Changing a minibinder against a bacterial thioredoxin family protein

The target is a thioredoxin family protein from bacteria, with this sequence: MEIEILHIDECPSWENAEARTKEALNALGRTDVHVTTRLLRTPEEAAETSFAGSPTITVNGVDIFPSDGRTSDLACRVYPTPHGLKGTPTTEQITNALRPQI

The starting binder is: SSMKSARAVIEILKENIKSKEDLKKAIRLIIRYLKEGDEKIFEEIKEELRKHMDEETARLVEARIRILARKGSEKVIEFFEEELGKV

Computed backbone of the complex, before any changes:
């Protein structure tokens, strides 16, 4: 099981996405799962992945929040949350998305 | 897309800026930055956003504005001008 956070330089929310993903894994009892980050620099690099805006959180290359679809455009992603529109999902949202993967 | 990104900026501003006067101010600053590209105007945007929203949300809006400015679309500028007129 490989968890990867796809991001671009212009969009800073990936740090929160990484931290919240690690928190979610801890809540699920899976601190053994490594979280990596991958910087995408070109549309061609994004096209090789499931990127759907920065950050995109993947499990084995598959976006765990597949609502807007893939894009090769290097853009920031917006997530609807209980606290309004944010640059990353909440820890609870990530936990719920990861639970069926484990 | 640029238009989807611009709509999201407006939605975030409306969620976080309660005063019509302050909302107009933020939108005017964004329009000026998109037209002029002046980094002094961008610093004013950064300060204005932090009056109304937390650091994480402000940085999201800033990042979207920078990407929109880099693409340089007249349609995006027209969209912000239309939204200003609705406030």
């Amino acid at each position: 099981m490989e968890i990867e956070i796809l991001h671009i330089d212009e969009c800073p929310s990936w740090e929160n996405a990484e931290a919240r993903t690690k928190e979610a894994l801890n809540a699920l009892g899976r601190t053994d799962v490594h979280v990596t980050t991958r910087l995408l620099r070109t549309p061609e690099e994004a096209a090789e992945t499931s990127f759907a805006g920065s950050p995109t959180i993947t499990v084995n290359g598959v976006d765990i929040f597949p609502s807007d679809g893939r894009t090769s455009d290097l853009a920031c992603r917006v997530y609807p949350t209980p606290h309004g529109l944010k640059g990353t999902p909440t820890t609870e949202q990530i936990t719920n998305a990861l639970r069926p993967q484990i | 897309s640029s238009m989807k990104s611009a709509r999201a900026v407006i939605e975030i501003l409306k969620e976080n800026i309660k005063s019509k006067e302050d909302l107009k101010k933020a939108i005017r600053l964004i329009i000026r930055y998109l037209k002029e590209g002046d980094e002094k105007i961008f610093e004013e945007i950064k300060e204005e956003l932090r009056k109304h929203m937390d650091e994480e949300t402000a940085r999201l809006v800033e990042a979207r504005i920078r990407i929109l400015a880099r693409k340089g679309s007249e349609k995006v500028i027209e969209f912000f001008e239309e939204e200003l007129g609705k406030v």

All structures and effects on binding here are predictions from computer-built interfaces, and none is measured.

Problem: Good or bad for predicted binding: the binder changes K4H, E15H, I67F and R70K?

Solution: Bad. The mutant puts two histidines in helix 1, and an aromatic ring and a different positive side chain in helix 4. Neither it nor the starting design can be placed reliably on the target, so contacts cannot explain the decline. The starting design remains the best design so far.

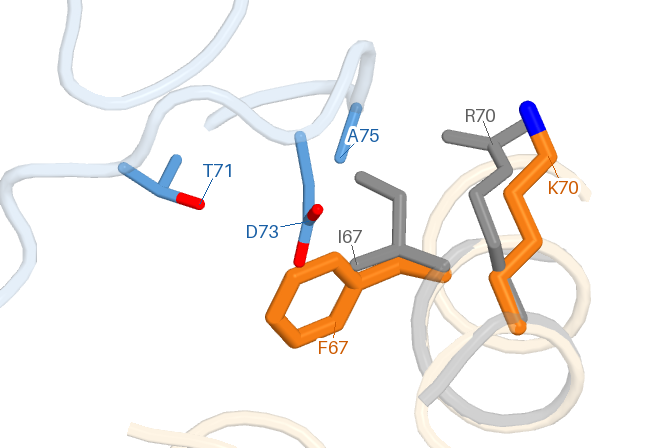
I67F and R70K near target T71, D73 and A75, with the old binder laid onto the new pose; old side chains are gray, new ones orange and target residues blue. Throughout, dashed lines are the polar contacts of just the one model drawn; the text follows the consensus of the predictions, so the two can differ.

Problem: Are D54P and E56L neutral as far as predicted binding goes?

Solution: No, they are detrimental. Proline stiffens a binder loop, leucine adds a greasy side chain to helix 4, and two negative charges disappear. The binding position is still uncertain, leaving the cause open, and the pair is dropped.

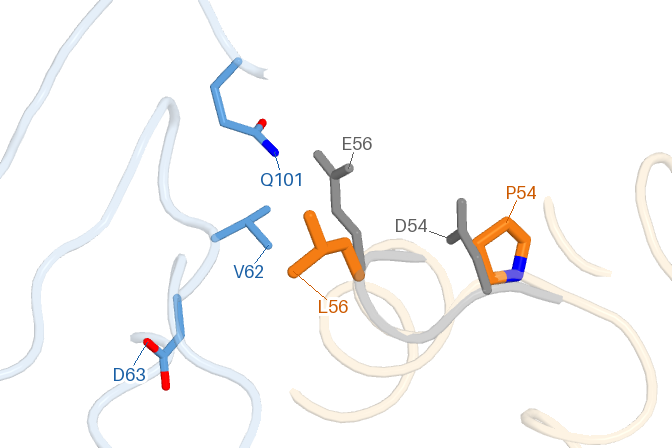
E56L and D54P with target V62, D63 and Q101, the old binder laid onto the new pose.

Problem: Rate S1H, E15H, E56N and L60Y: is the set expected to help, hurt or be neutral?

Solution: It hurts. Histidines enter at the binder's first residue and in helix 1, while helix 4 loses an acid and gains a bulky ring. No dependable interface emerges to show which change matters, and none is kept.

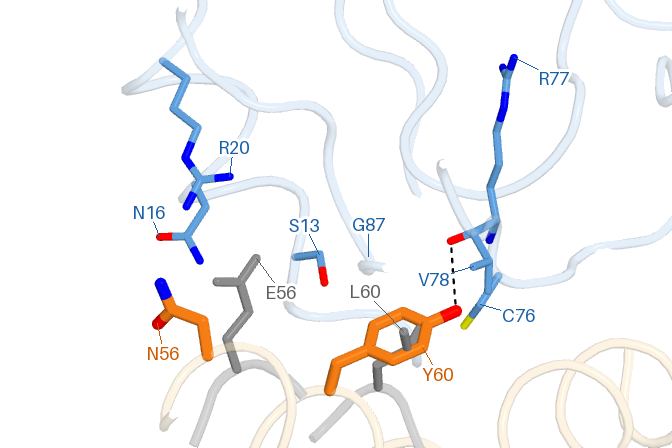
L60Y and E56N with target residues including N16, R20 and V78.

Problem: Good or bad for modelled binding: D54Q, E56Y, L60I and R64E?

Solution: Bad. This mutant removes acids from the binder's loop and helix 4, reshapes the side chain at 60 and reverses the charge at 64. Its placement is too doubtful to interpret, and the starting design stays.

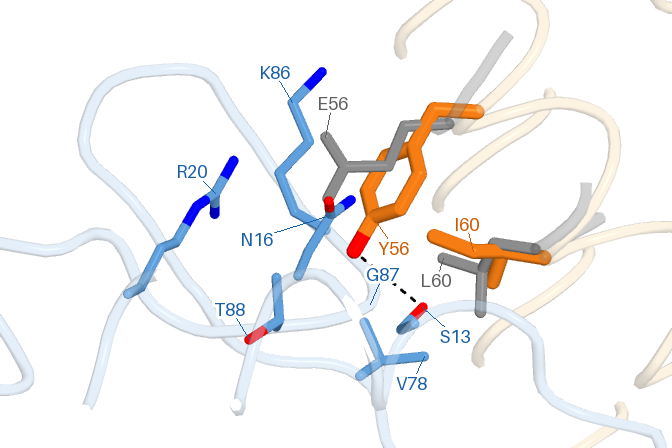
E56Y and L60I with target residues including R20, V78 and K86.

Problem: Is E15I alone a neutral change as far as predicted binding goes?

Solution: No, it is detrimental. An acid on binder helix 1 becomes a branched hydrocarbon. Glutamate is preferred and is retained, although without a trustworthy complex the reason is unclear.

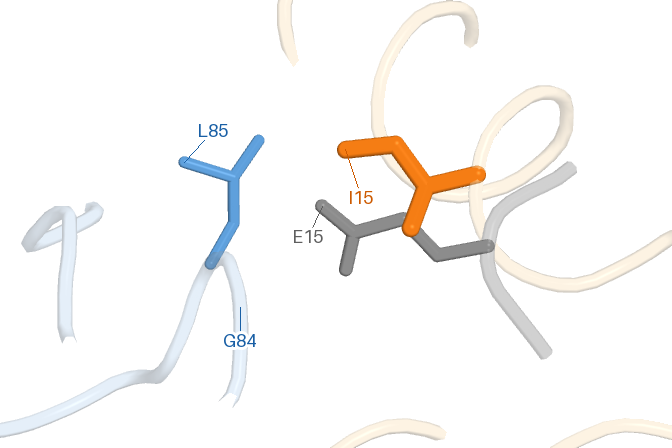
E15I beside target G84 and L85.

Problem: Rate E15D for predicted binding: helps, hurts, or neutral?

Solution: It hurts and is set aside. Again there are no reliable contacts to read. Aspartate keeps the charge but is one carbon shorter, which suggests that charge alone is not enough at binder position 15.

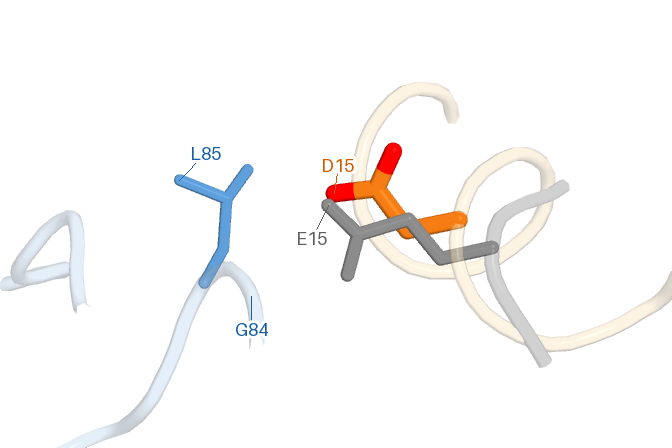
E15D beside target G84 and L85.

Problem: Good or bad for computed binding: R64N?

Solution: Good, by a large margin. The binder now takes a well-defined position, with N64 on helix 4 just grazing target C76. So light a contact hardly explains the gain. More plausibly, the long, charged arginine gets in the way, while a compact, neutral amide lets the helix settle. This mutant becomes the best design so far.

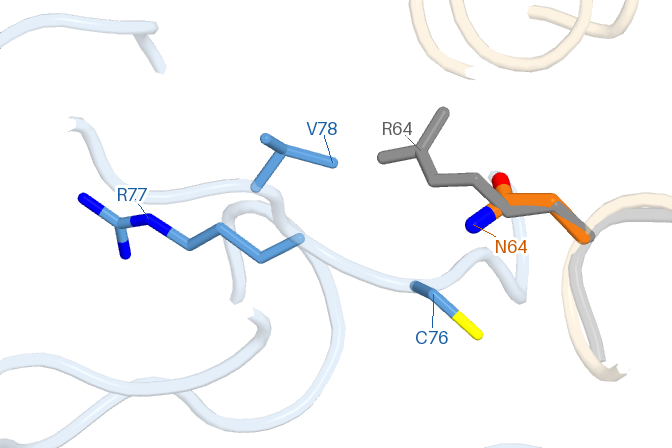
R64N beside target C76, R77 and V78.

Problem: Are A8D and E48V neutral as far as predicted binding goes?

Solution: No, they are beneficial, and both are carried forward. On binder helix 1, A8 only brushes target V78, whereas D8 rests against it, and binder I12 now meets V78 too. Position 48, on helix 3, has no lasting target contact in either form. A closer fit of helix 1 is the likely explanation, though the two changes are not tested separately.

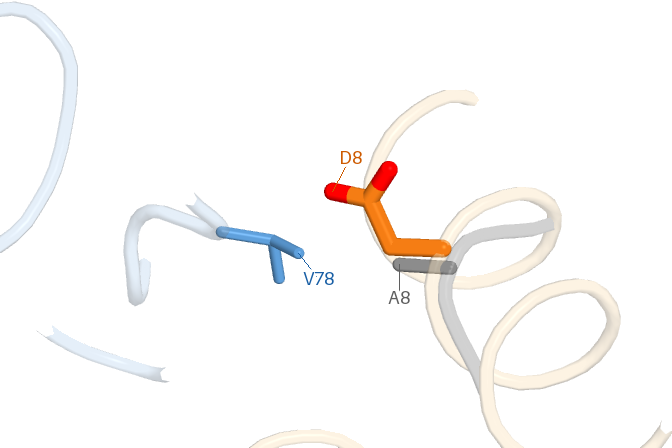
A8D beside target V78.

Problem: Rate E15S for modelled binding: helps, hurts, or neutral?

Solution: It hurts. In the best design so far, binder E15 lies against target G84 and L85 and hydrogen-bonds to the L85 backbone. Serine holds none of these contacts. It can form hydrogen bonds, but is probably too short to reach this target loop, so E15 stays.

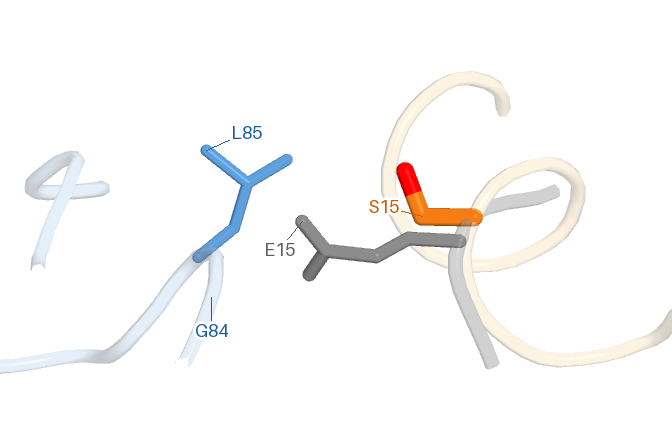
E15S with target G84 and L85.

Problem: Good or bad for predicted binding: E11N?

Solution: Neither good nor bad. This residue on binder helix 1 only skims target L85, whether as an acid or as a shorter amide. Its charge seems to matter little, and the change is not adopted.

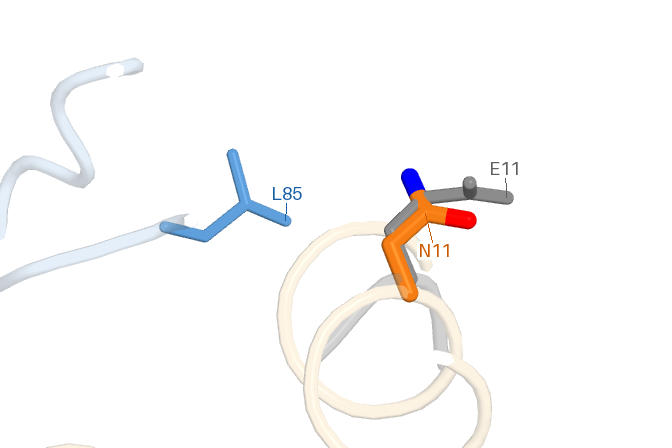
E11N beside target L85.

Problem: Are E15D and E56R together neutral as far as computed binding goes?

Solution: No, they are strongly detrimental. Binder D15 loses the hydrogen bond to the target L85 backbone and keeps only faint contact with G84 and L85. On helix 4, binder E56 lightly touches target N16, R20 and T88, whereas R56 brings its positive charge close to that of R20. Lost reach and repulsion may both contribute, and neither change is kept.

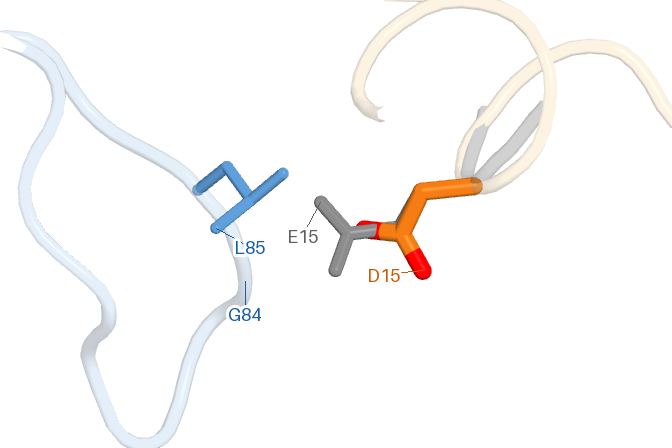
E15D with target G84 and L85.

Problem: Rate E82R for predicted binding: helps, hurts, or neutral?

Solution: Neutral. Position 82, on binder helix 5, has no consistent contact with the target before or after the charge reversal. Elsewhere, binder E15 stops nestling against target L85, with no evident overall cost. The best design so far is unchanged.

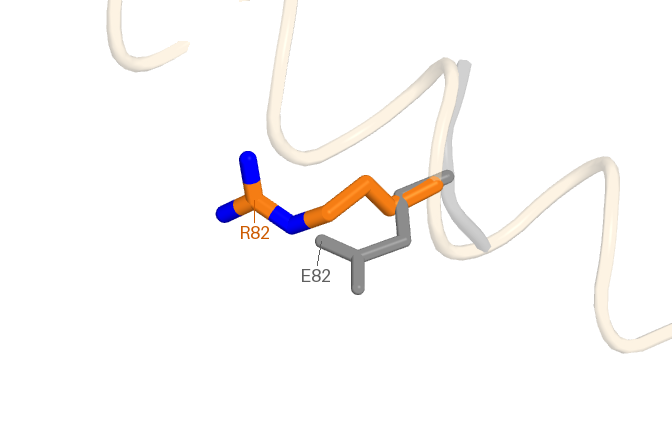
E82R, with no target residue near enough to be drawn.

Problem: Good or bad for modelled binding: D8I?

Solution: Very bad. Isoleucine looks like a natural partner for the hydrophobic target V78, and it does sit against it, as aspartate does. However, binder I12 loses its own contact with V78. The bulkier, branched residue may keep its neighbour one helical turn away from settling in. D8 stays.

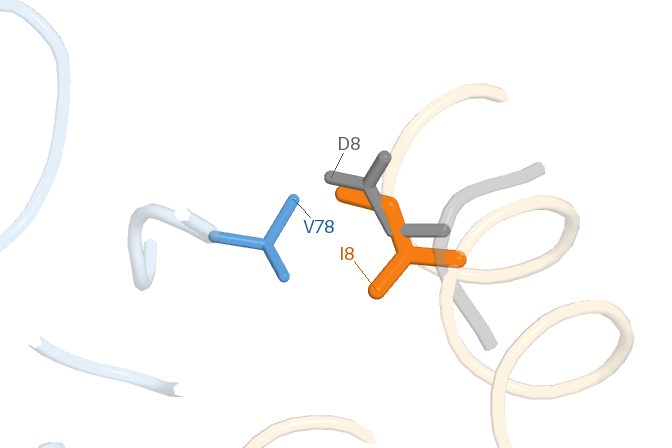
D8I beside target V78.

Problem: Are D54P and A63K neutral as far as predicted binding goes?

Solution: No, they are highly detrimental. Proline in the binder loop removes the salt bridge from D54 to target K86. On helix 4, binder A63 only brushes target E10, P12 and C76, while the longer K63 presses against E10 and C76.

Binder N64 gains a hydrogen bond to the target C76 backbone, but the hydrogen bonds from binder S1 to target D73 and from binder T57 to target K86 vanish, as does the contact of binder I67 with target E10. These losses appear to outweigh the gains. Neither change can be blamed alone, and both are dropped.

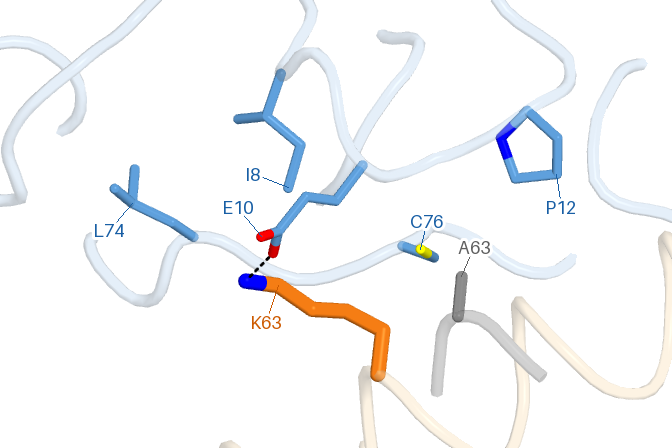
A63K with target residues including E10, P12 and C76.

Problem: Rate E15K for computed binding: helps, hurts, or neutral?

Solution: It hurts. Lysine is long enough to lie against target L85, but gives up the contact with G84 and the hydrogen bond to the L85 backbone. Taken with the other substitutions here, this suggests that binder position 15 needs both length and a hydrogen-bond acceptor. Glutamate supplies both and is retained.

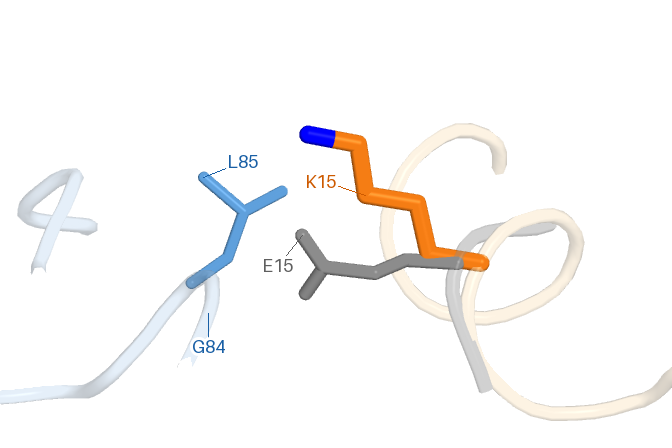
E15K with target G84 and L85.

Problem: Good or bad for predicted binding: L60Q, N64L, I67V and R70Y, all on helix 4?

Solution: Bad. Binder L60 fits against target V78, K86 and G87. Glutamine keeps only G87 of these, adding hydrogen bonds to target S13 and the R77 backbone. Binder L64 rests on target C76 and V78, where N64 merely grazes C76, and binder V67 preserves the contact with target E10. Binder Y70 forfeits the salt bridge that R70 makes with E10, while binder K71 gains a hydrogen bond to the target L74 backbone.

The new contacts may not repay the loss of a charge pair and the leucine's snug fit, but the effects cannot be separated. The whole set is discarded.

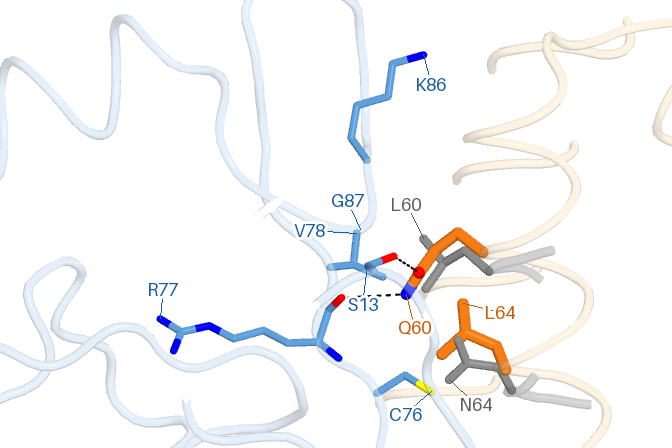
L60Q and N64L with target residues including S13, C76, R77 and V78.

Problem: Are I12R and E56D neutral as far as modelled binding goes?

Solution: No, they are severely detrimental, and the mutant no longer has a reliable position on the target. Beforehand, binder I12 on helix 1 sits against the hydrophobic target residues V78 and L85, while binder E56 makes only glancing contacts. A long, charged arginine on that greasy patch is the likelier culprit, though this pair alone cannot prove it. The mutant is not kept.

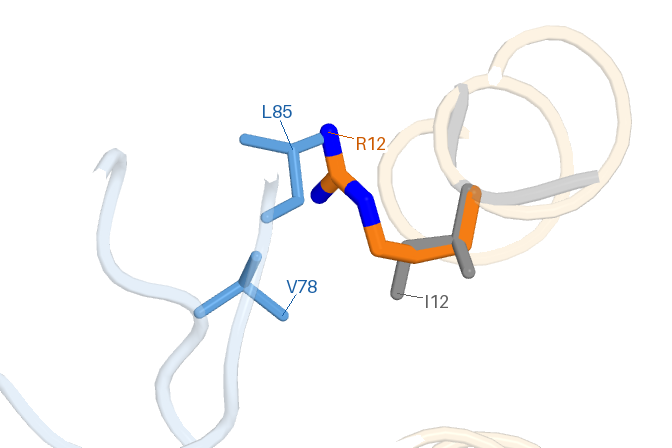
I12R with target V78 and L85, the mutant laid onto the earlier design's pose.

Problem: Rate S5T, H52Y, E56D and S73D: is the set expected to help, hurt or be neutral?

Solution: It helps, and all four changes are carried forward. Binder position 5, on helix 1, skims target A75 either way. Binder positions 52, on helix 3, and 73, in a loop, hold no persistent target contact. The shorter binder D56 still brushes target N16 but no longer R20 or T88.

Elsewhere, binder N64 gains a hydrogen bond to the target C76 backbone, which may account for the benefit, although no single change can take the credit. Since E56D is tolerated here, suspicion in the previous mutant falls more heavily on I12R.

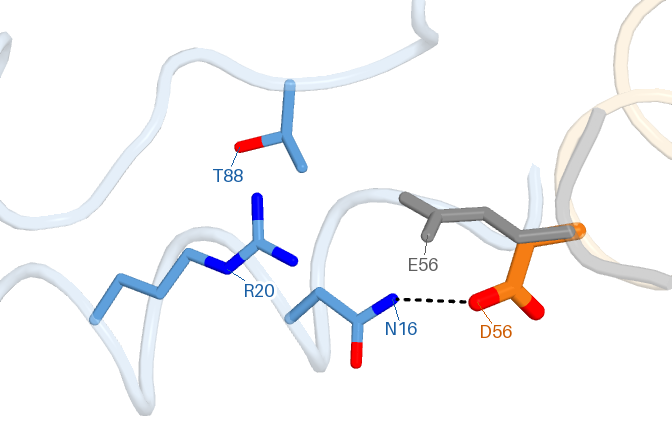
E56D with target N16, R20 and T88.

Problem: Good or bad for predicted binding: S2P, I10V, D56E and I65V?

Solution: Neither good nor bad. At the start of helix 1, binder S2 makes a backbone hydrogen bond to target D73, while proline, which lacks a backbone NH, only touches it lightly. Binder E56 adds a faint contact with target T88 to the one with N16, and binder T5 settles more closely on target A75. Binder positions 10 and 65, on helices 1 and 4, engage no target residue consistently. Small gains and losses may cancel, and the changes are not adopted.

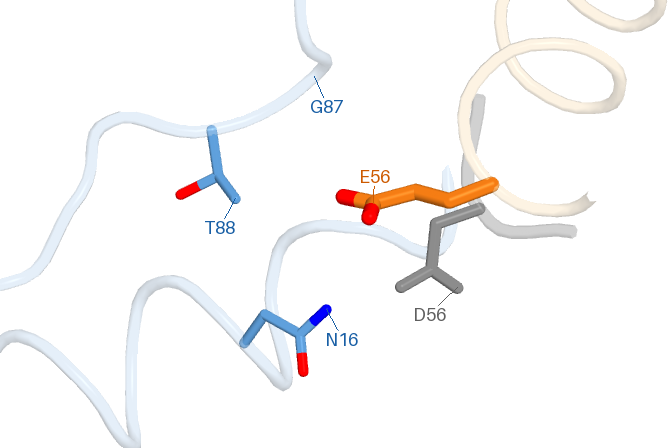
D56E with target N16, G87 and T88.

The best design overall carries S5T, A8D, E48V, H52Y, E56D, R64N and S73D. It has a confidently modelled interface and is predicted to bind far better than the start. Its sequence is: SSMKTARDVIEILKENIKSKEDLKKAIRLIIRYLKEGDEKIFEEIKEVLRKYMDEDTARLVEANIRILARKGDEKVIEFFEEELGKV

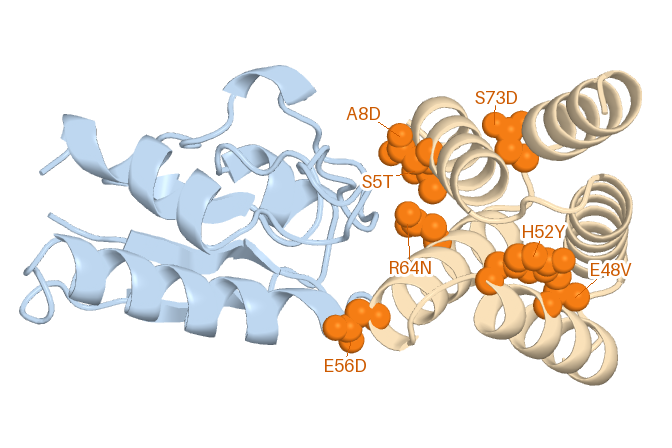
The whole final complex, with the target pale blue, the binder pale orange and the side chains that differ from the start as orange spheres.

The predictions favor a binder that lays helices 1 and 4 against the target's loops, with hydrophobic side chains around target V78. Binder I12 covers V78 and L85, and binder L60 covers V78, K86 and G87. At binder position 8, also against V78, aspartate does much better than isoleucine. At binder position 64, the favored residue is a compact, neutral asparagine, which rests on target C76 and hydrogen-bonds to its backbone.

Around this patch, the predictions favor polar groups of suitable reach and charge. Binder position 15 needs glutamate, among the residues tried, to bond with the target L85 backbone. Binder D54 forms a salt bridge and binder T57 a hydrogen bond with target K86. The positive binder residues R70 and K71 pair with target E10 and D73 respectively, binder I67 lies against target E10 and A75, and the backbone of binder S1 and S2 bonds to target D73. Several of these roles rest on the modelled structure or on combined changes only.

The predictions argue against arginine at binder position 64, isoleucine at 8, and a shorter, greasy or positive residue at 15. Less directly, they also warn against arginine at 12, a positive charge at 56 beside target R20, and sets of changes that break the salt bridges to target K86 or E10, even when those sets add contacts elsewhere.